The starting design was a 116-residue nanobody (VHH) set against a DivIVA domain-containing protein from Actinoplanes missouriensis. All structures and outcomes here were computed, not measured, with binding predicted from a model's assessment of the interface.

Target sequence: MTSTFTVVLRGYDRDRVDQLLGEVEAAVASADPVKRESARRRLLDPDLVVVLRGYARDEVDAALKEAAQRLSDA

Starting design: EVQLVESGGGQVETGGSLRLSCQASGSISSILFMAWFRQRPGKEREFVATISKLRPSTTYGSSVKGRFTISRDNAKSTVYLQMNSLKPEDTAVYYCYAFSRYSESWGQGTQVTVSS

Folding the sequences together gives this model.
């Protein structure tokens, strides 16, 4: 099963969310603690915009907070 | 929590191919992306390939790009690494990795040995 977010009216811009999570992937791939901390900070202040059709805001907010915690655990 | 089990490792001659599998279980719906890493003898663990769960996106380490392909079968909760044109420097323990909302998980690794 995929872990994709629900698309709803007045949700977060999907490209923006995908790009943000792509930064997490790159940070993990690099094994660089500086990039890992940078990605963590980005997740906590993500600069997301609301658009007509986007990812459900409550789902994205929860996932970003949880992913930021995972990045800090290392 | 996510559990990962690798398989498909073994010994192969230079120029040969192997396909590694990584089956995920547990809280698999929480996975955001999966990846393969490897640890060559005497080296630190290094990135090989990643596959996103959220978008159709894959990324490869420069030393394997064009030779390795990461893919997934969602019905089987399995990620694959197809390794072609293998070289002796690809000899390593290959580890499956999952980054989820709740945990970072590693498999126990599978040995790949490429002989001359």
């Amino acid at each position: 099963m995929t872990s994709t977010f629900t698309v709803v009216l007045r949700g977060y811009d999907r490209d923006r969310v995908d790009q943000l999570l792509g930064e997490v992937e790159a940070a993990v791939a690099s094994a660089d603690p500086v990039k890992r901390e940078s990605a963590r900070r980005r997740l906590l202040d993500p600069d997301l915009v609301v658009v007509l059709r986007g990812y459900a805001r409550d789902e994205v907010d929860a996932a970003l907070k949880e992913a930021a915690q995972r990045l800090s655990d290392a | 929590e996510v559990q990962l089990v690798e398989s498909g490792g073994g010994q192969v001659e230079t120029g040969g191919s192997l396909r590694l599998s990584c089956q995920a279980s547990g809280s698999i719906s929480s996975i955001l992306f999966m990846a393969w890493f490897r640890q060559r003898p005497g080296k630190e663990r290094e990135f090989v390939a990643t596959i996103s769960k959220l978008r159709p996106s894959t990324t490869y380490g420069s030393s394997v790009k064009g030779r390795f392909t990461i893919s997934r079968d969602n019905a089987k909760s399995t990620v694959y690494l197809q390794m072609n044109s293998l070289k002796p420097e690809d000899t390593a323990v290959y580890y499956c990795y999952a980054f989820s909302r709740y945990s970072e998980s590693w498999g126990q690794g599978t040995q790949v040995t490429v002989s001359s």

Residues are numbered sequentially along each chain, not by an antibody scheme. The nanobody lay mainly across the target's helices. Its Phe33 (CDR1), Phe37 (framework), and Tyr97 and Phe99 (CDR3) gathered around target Val28, with Phe33 and Phe99 also covering target Val24. In CDR2, Leu54 rested on target Thr4, Phe5 and Leu21, and Arg55 met target Asp18. Two CDR3 residues formed salt bridges, Arg101 with target Glu66 and Glu104 with target Arg36.

## Trial 1: position 32

Phenylalanine in place of Leu32, in CDR1, scored below the starting design. The leucine had only grazed target Ser3 and Ala67, whereas the ring packed against target Leu21 and Ala63. Elsewhere, the backbone hydrogen bond from binder Arg101 to target Arg70 disappeared. The larger side chain may have gained its contacts by disturbing the fit of its neighbours.

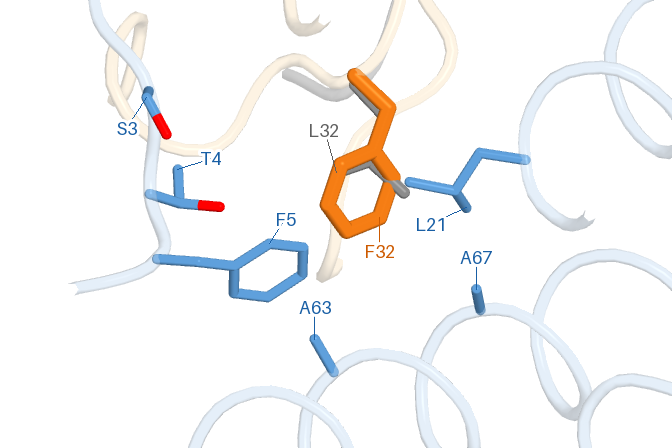
Phenylalanine (orange) in place of Leu32 (gray), with target residues in blue, including Leu21, Ala63 and Ala67. Dashes in these pictures mark polar contacts in a single prediction; the description keeps to bonds found in a majority of the models.

## Trial 2: position 30

Methionine in place of Ser30, also in CDR1, was predicted to be damaging. Neither side chain made lasting contact with the target, so the added hydrophobic surface found no partner. The adjacent Ile31 lost its backbone hydrogen bond to target Ser3, which suggested an indirect effect on the loop.

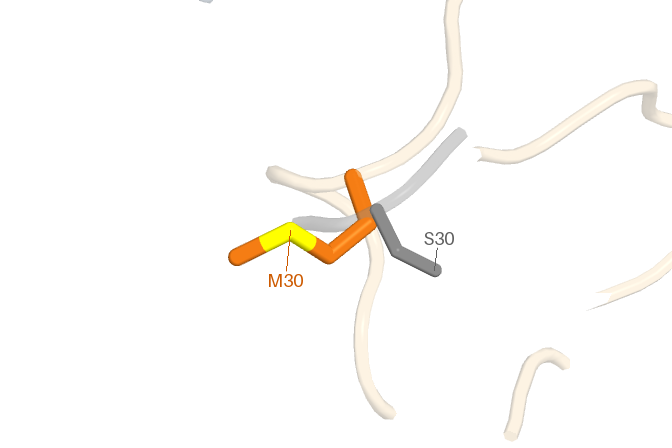
Methionine in place of Ser30, with no target residue near enough to draw.

## Trial 3: position 33

With lysine in place of Phe33, the design scored far below the start. The CDR1 ring had covered target Val24, Glu25 and Val28, and without it the model could not place the nanobody reliably. Lysine might in principle pair with the glutamate, but a flexible, charged chain was probably a poor cover for two valines.

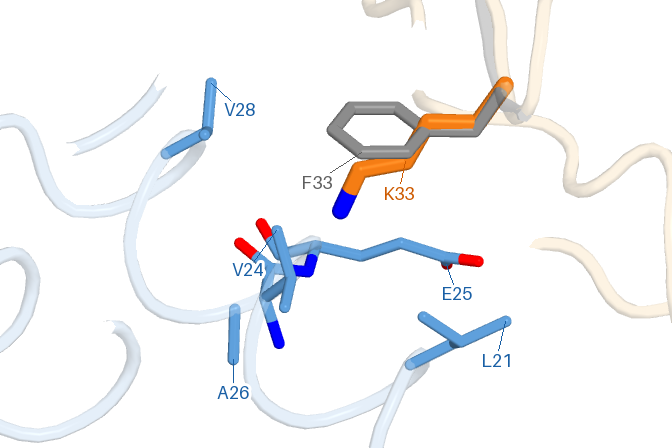
Lysine in place of Phe33, overlaid on the earlier design's pose beside target Val24, Glu25 and Val28.

## Trial 4: position 102

Phenylalanine in place of Tyr102, in CDR3, scored above the start and gave a new best design so far. The tyrosine had brushed target Glu66 and Arg70, while the phenylalanine packed on Glu66. Removing the hydroxyl may have let the ring settle against the glutamate's carbon chain. Binder Ile31 again lost its hydrogen bond to target Ser3, so a better design did not require that bond.

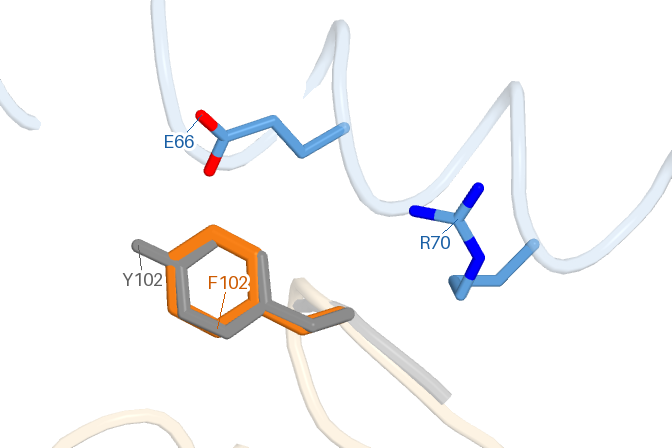
Phenylalanine in place of Tyr102, near target Glu66 and Arg70.

## Trial 5: position 32

Phenylalanine in place of Leu32, now alongside Phe102, scored below the best design so far. The leucine had lightly touched target Thr4, Phe5, Leu21 and Ala67, and the ring packed on Thr4 and Leu21. No other contact was lost this time, so the contacts alone did not explain the decline.

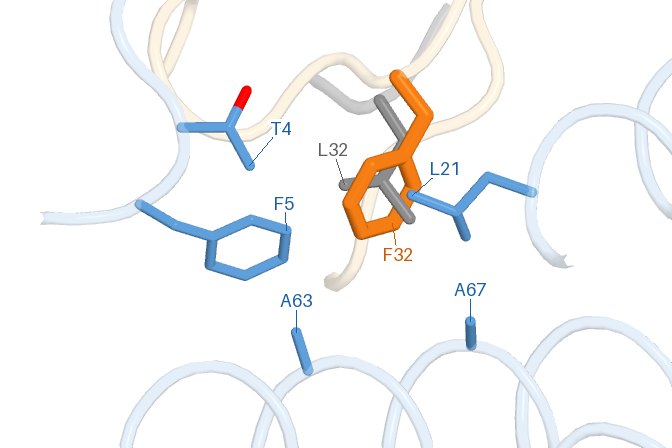
Phenylalanine in place of Leu32, among target Thr4, Phe5, Leu21 and Ala67.

## Trial 6: position 101

Alanine in place of Arg101, in CDR3, was predicted to be severely damaging. The arginine had packed on target Ala63 and Glu66, formed a salt bridge with Glu66, and hydrogen-bonded through its backbone to target Arg70. The variant had no dependable binding pose. A methyl group offers neither reach nor charge, so the substitution probably removed an anchor for the loop.

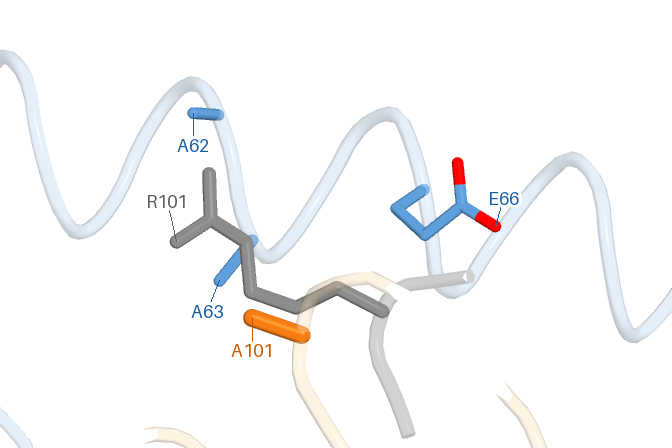
Alanine in place of Arg101, near target Ala62, Ala63 and Glu66.

## Trial 7: position 55

The design with isoleucine in place of Arg55, in CDR2, scored far below the best design so far. The arginine had lain against target Asp18 and formed a salt bridge with it. With isoleucine, the model settled on no convincing arrangement of the complex. A branched hydrocarbon cannot pair with a carboxylate, which likely made it unsuitable for this charged patch.

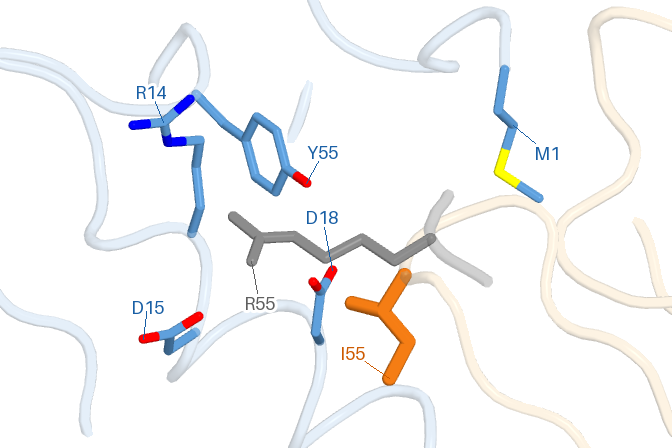
Isoleucine in place of Arg55, overlaid on the earlier design's pose near target Arg14, Asp15 and Asp18.

## Trial 8: position 97

Phenylalanine in place of Tyr97, at the base of CDR3, was predicted to be highly damaging. Both rings packed on target Val28, but binder Phe102 lost its contact with target Glu66. The contacts did not account for so large a drop, though the hydroxyl may have helped support the loop. The same chemical change had helped at position 102, so its effect depended on the surroundings.

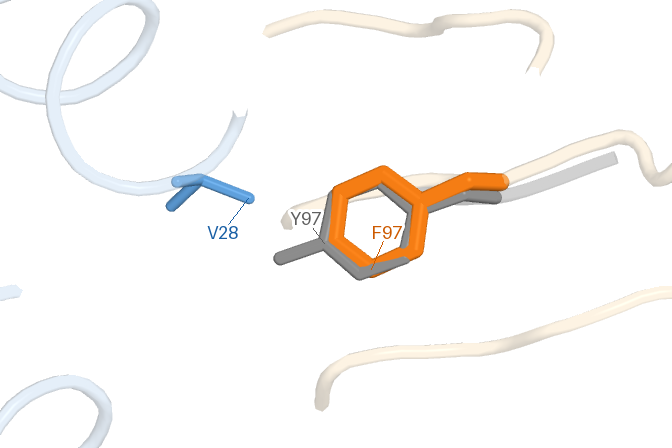
Phenylalanine in place of Tyr97, beside target Val28.

## Trial 9: position 57

Arginine in place of Ser57, in CDR2, was predicted to be advantageous and was carried forward with Phe102. The serine had made no persistent contact with the target. The arginine formed salt bridges with target Asp18 and Glu25 and a hydrogen bond to the backbone of Asp18, while binder Leu54 gained packing on target Tyr55. The two acids lay two turns apart on one helix face, a spacing that seemed to suit arginine's long chain and broad, positively charged tip.

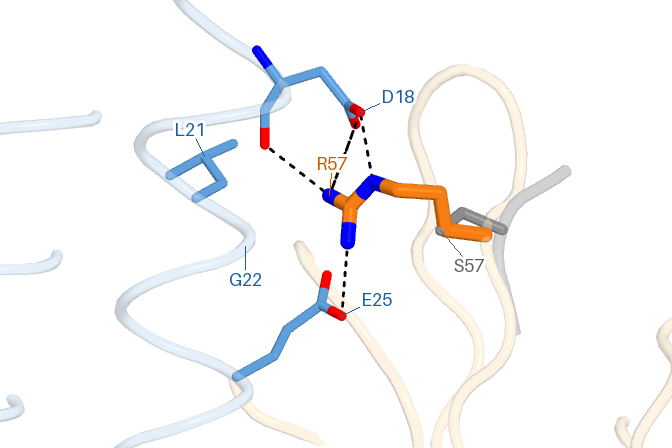
Arginine in place of Ser57, near target Asp18, Leu21, Gly22 and Glu25.

## Trial 10: position 32

Phenylalanine in place of Leu32, in the design carrying Arg57, scored far below the best design so far. Here the leucine had packed on target Leu21, and the variant could not be docked with confidence. The ring had now done worse in three backgrounds, which suggested that its bulk or rigidity fitted this site poorly.

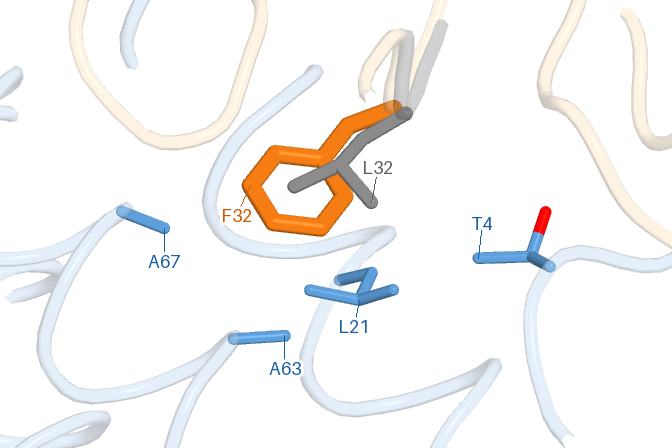
Phenylalanine in place of Leu32, overlaid on the earlier design's pose near target Thr4, Leu21, Ala63 and Ala67.

## Trial 11: position 53

Methionine in place of Lys53, in CDR2, scored far above the best design so far and joined Phe102 and Arg57. The lysine had only skimmed target Thr2 and Thr4, and the methionine only skimmed Thr4, so direct contact did not explain the gain.

The differences lay elsewhere. Binder Phe33 gained packing on target Leu21, Phe37 packed on target Ala29, and Thr50 hydrogen-bonded to target Glu25, although Leu54 left target Tyr55. Removing an unpaired charge while keeping a side chain of similar length may have let the whole binding face seat more closely.

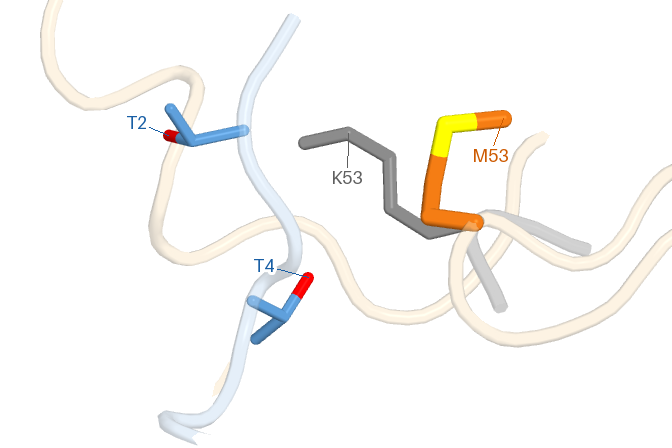
Methionine in place of Lys53, near target Thr2 and Thr4.

## Trial 12: position 57

Serine in place of Arg57, a return to the original residue, scored below the best design so far. The arginine's links to target Asp18 and Glu25 vanished, and serine replaced none of them. Binder Phe33 also came away from target Leu21, Ser52 lost a hydrogen bond to Asp18, and Arg55 stopped packing on target Arg14. Arg55 gained a salt bridge with Asp18, but this evidently did not compensate.

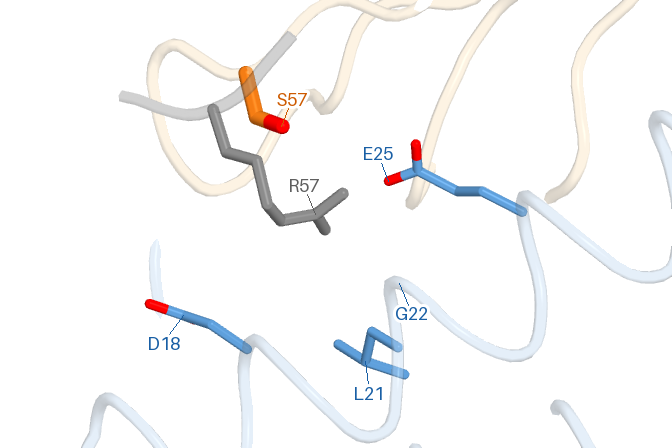
Serine in place of Arg57, near target Asp18, Gly22 and Glu25.

## Trial 13: position 101

Alanine in place of Arg101, now in the design with Met53, was predicted to be strongly damaging. The alanine still packed on target Ala63, but the contacts with target Glu66 and the backbone hydrogen bond to target Arg70 were gone. Binder Phe33, Thr50 and Arg55 also lost packing on target Leu21, Glu25 and Arg14, respectively. Such scattered losses suggested that Arg101 helped position the entire nanobody.

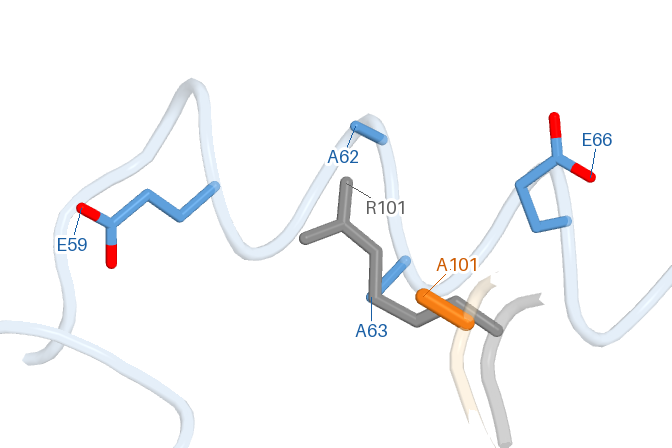
Alanine in place of Arg101, near target Glu59, Ala63 and Glu66.

## Trial 14: position 29

Asparagine in place of Ser29, in CDR1, was predicted to be tolerated, scoring about level with the best design so far, and was not kept. The serine had made glancing contact with target Thr4, while the asparagine hydrogen-bonded to the backbone of target Thr2. A bond to a chain end that is probably mobile and exposed to water may add little.

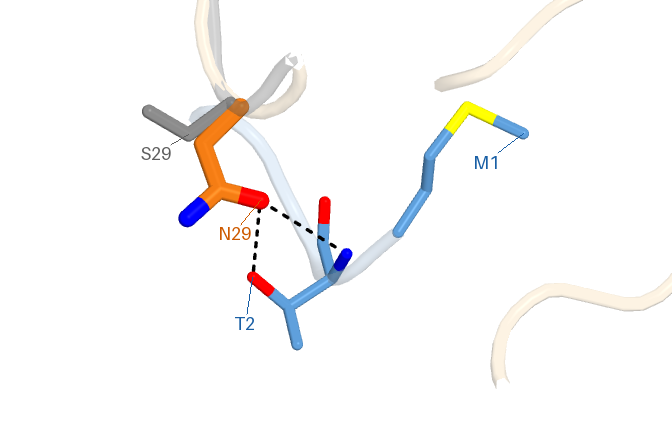
Asparagine in place of Ser29, beside target Met1 and Thr2.

## Trial 15: position 57

With lysine in place of Arg57, the design scored below the best design so far. The charge was preserved, yet lysine made none of the arginine's bonds to target Asp18 and Glu25 and merely brushed target Gly22. Binder Arg55 again took up a salt bridge with Asp18, while Ser52 lost its hydrogen bond there, and Phe33 and Thr50 lost packing on target Leu21 and Glu25. Spanning both acids seemed to need arginine's greater reach and multiple hydrogen-bond donors.

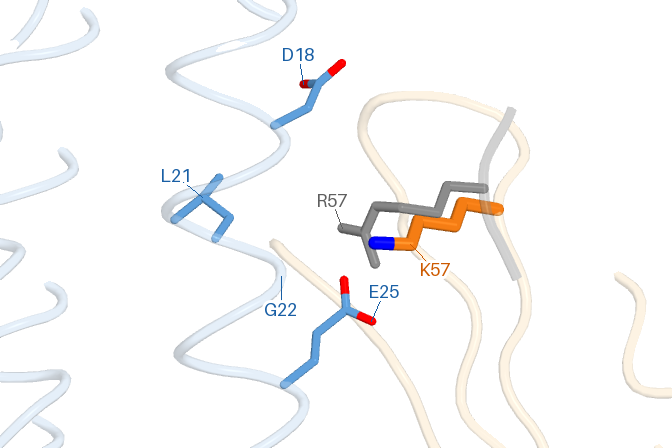
Lysine in place of Arg57, near target Asp18, Gly22 and Glu25.

## Trial 16: position 100

Aspartate in place of Ser100, in CDR3, was predicted to be damaging. Like the serine, it made only marginal contact with target Arg70, and the opposite charges formed no salt bridge. Binder Asn74 gained a hydrogen bond to the backbone of target Met1, and Phe102 gained a backbone hydrogen bond to Arg70. These added contacts left the decline unexplained.

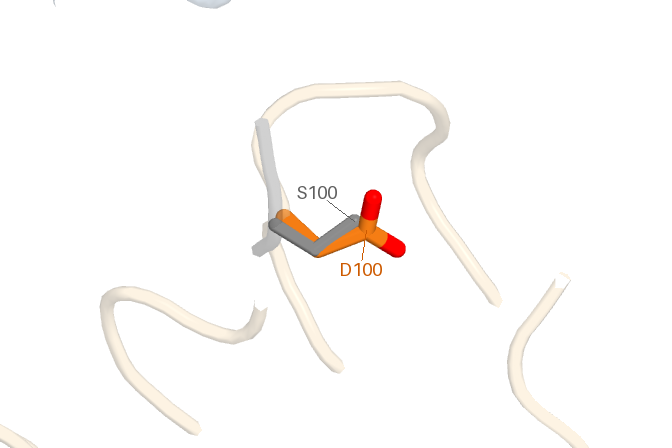
Aspartate in place of Ser100, with no target residue close enough to show.

## Trial 17: position 100

Threonine in place of Ser100 scored far below the best design so far. Both residues scarcely reached target Arg70, and no other contact changed, so the interface offered no explanation. Since aspartate and threonine are both larger than serine, the loop may have needed a small residue here, between the contacts made by Phe99 and Arg101.

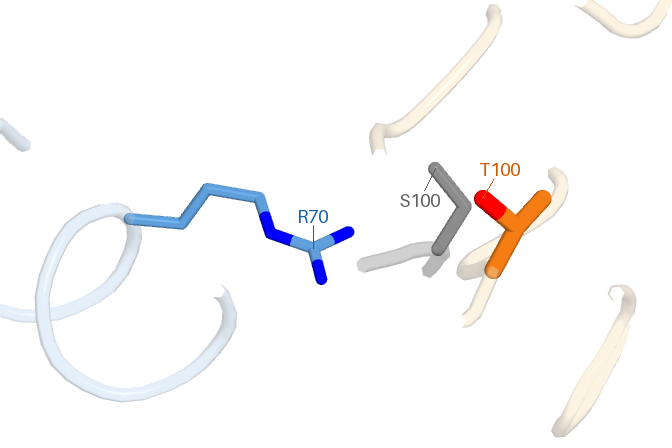
Threonine in place of Ser100, near target Arg70.

The best design overall came from trial 11 and carried methionine in place of Lys53, arginine in place of Ser57 and phenylalanine in place of Tyr102. It scored far above the start, and its interface was modelled with confidence.

Final design: EVQLVESGGGQVETGGSLRLSCQASGSISSILFMAWFRQRPGKEREFVATISMLRPRTTYGSSVKGRFTISRDNAKSTVYLQMNSLKPEDTAVYYCYAFSRFSESWGQGTQVTVSS

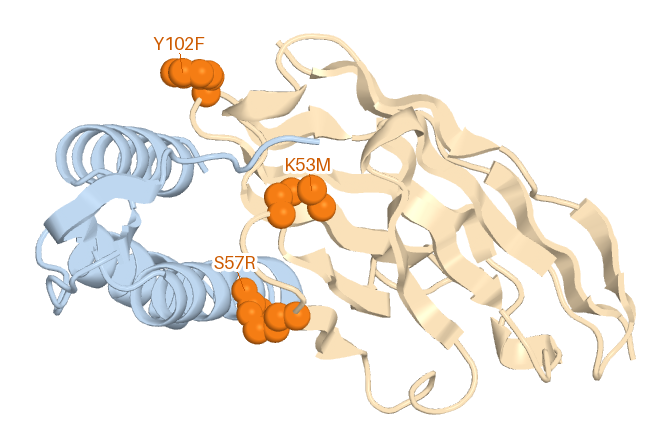
The final complex, with the target in pale blue, the binder in pale orange and the side chains that differ from the start as orange spheres.

For this target, the predictions favored a hydrophobic centre flanked by arginines. Binder Phe33 and Tyr97 covered the patch around target Val28, and Leu32 lay against target Phe5 and Leu21. Phe37, Phe47, Leu54 and Phe99 added packing, and Glu104 paired with target Arg36, though these five were never varied. Around that centre, the predictions favored Arg55 beside target Asp15 and Asp18, Arg57 between target Asp18 and Glu25, and Arg101 with Phe102 at target Glu66. They also preferred methionine to lysine at binder position 53, and serine at position 100, although neither touched the target much.

The predictions argued against replacing any of those three arginines with the residues tried, even lysine at position 57. They also disfavored methionine at 30, phenylalanine at 32, lysine at 33, loss of the Tyr97 hydroxyl, and aspartate or threonine at 100.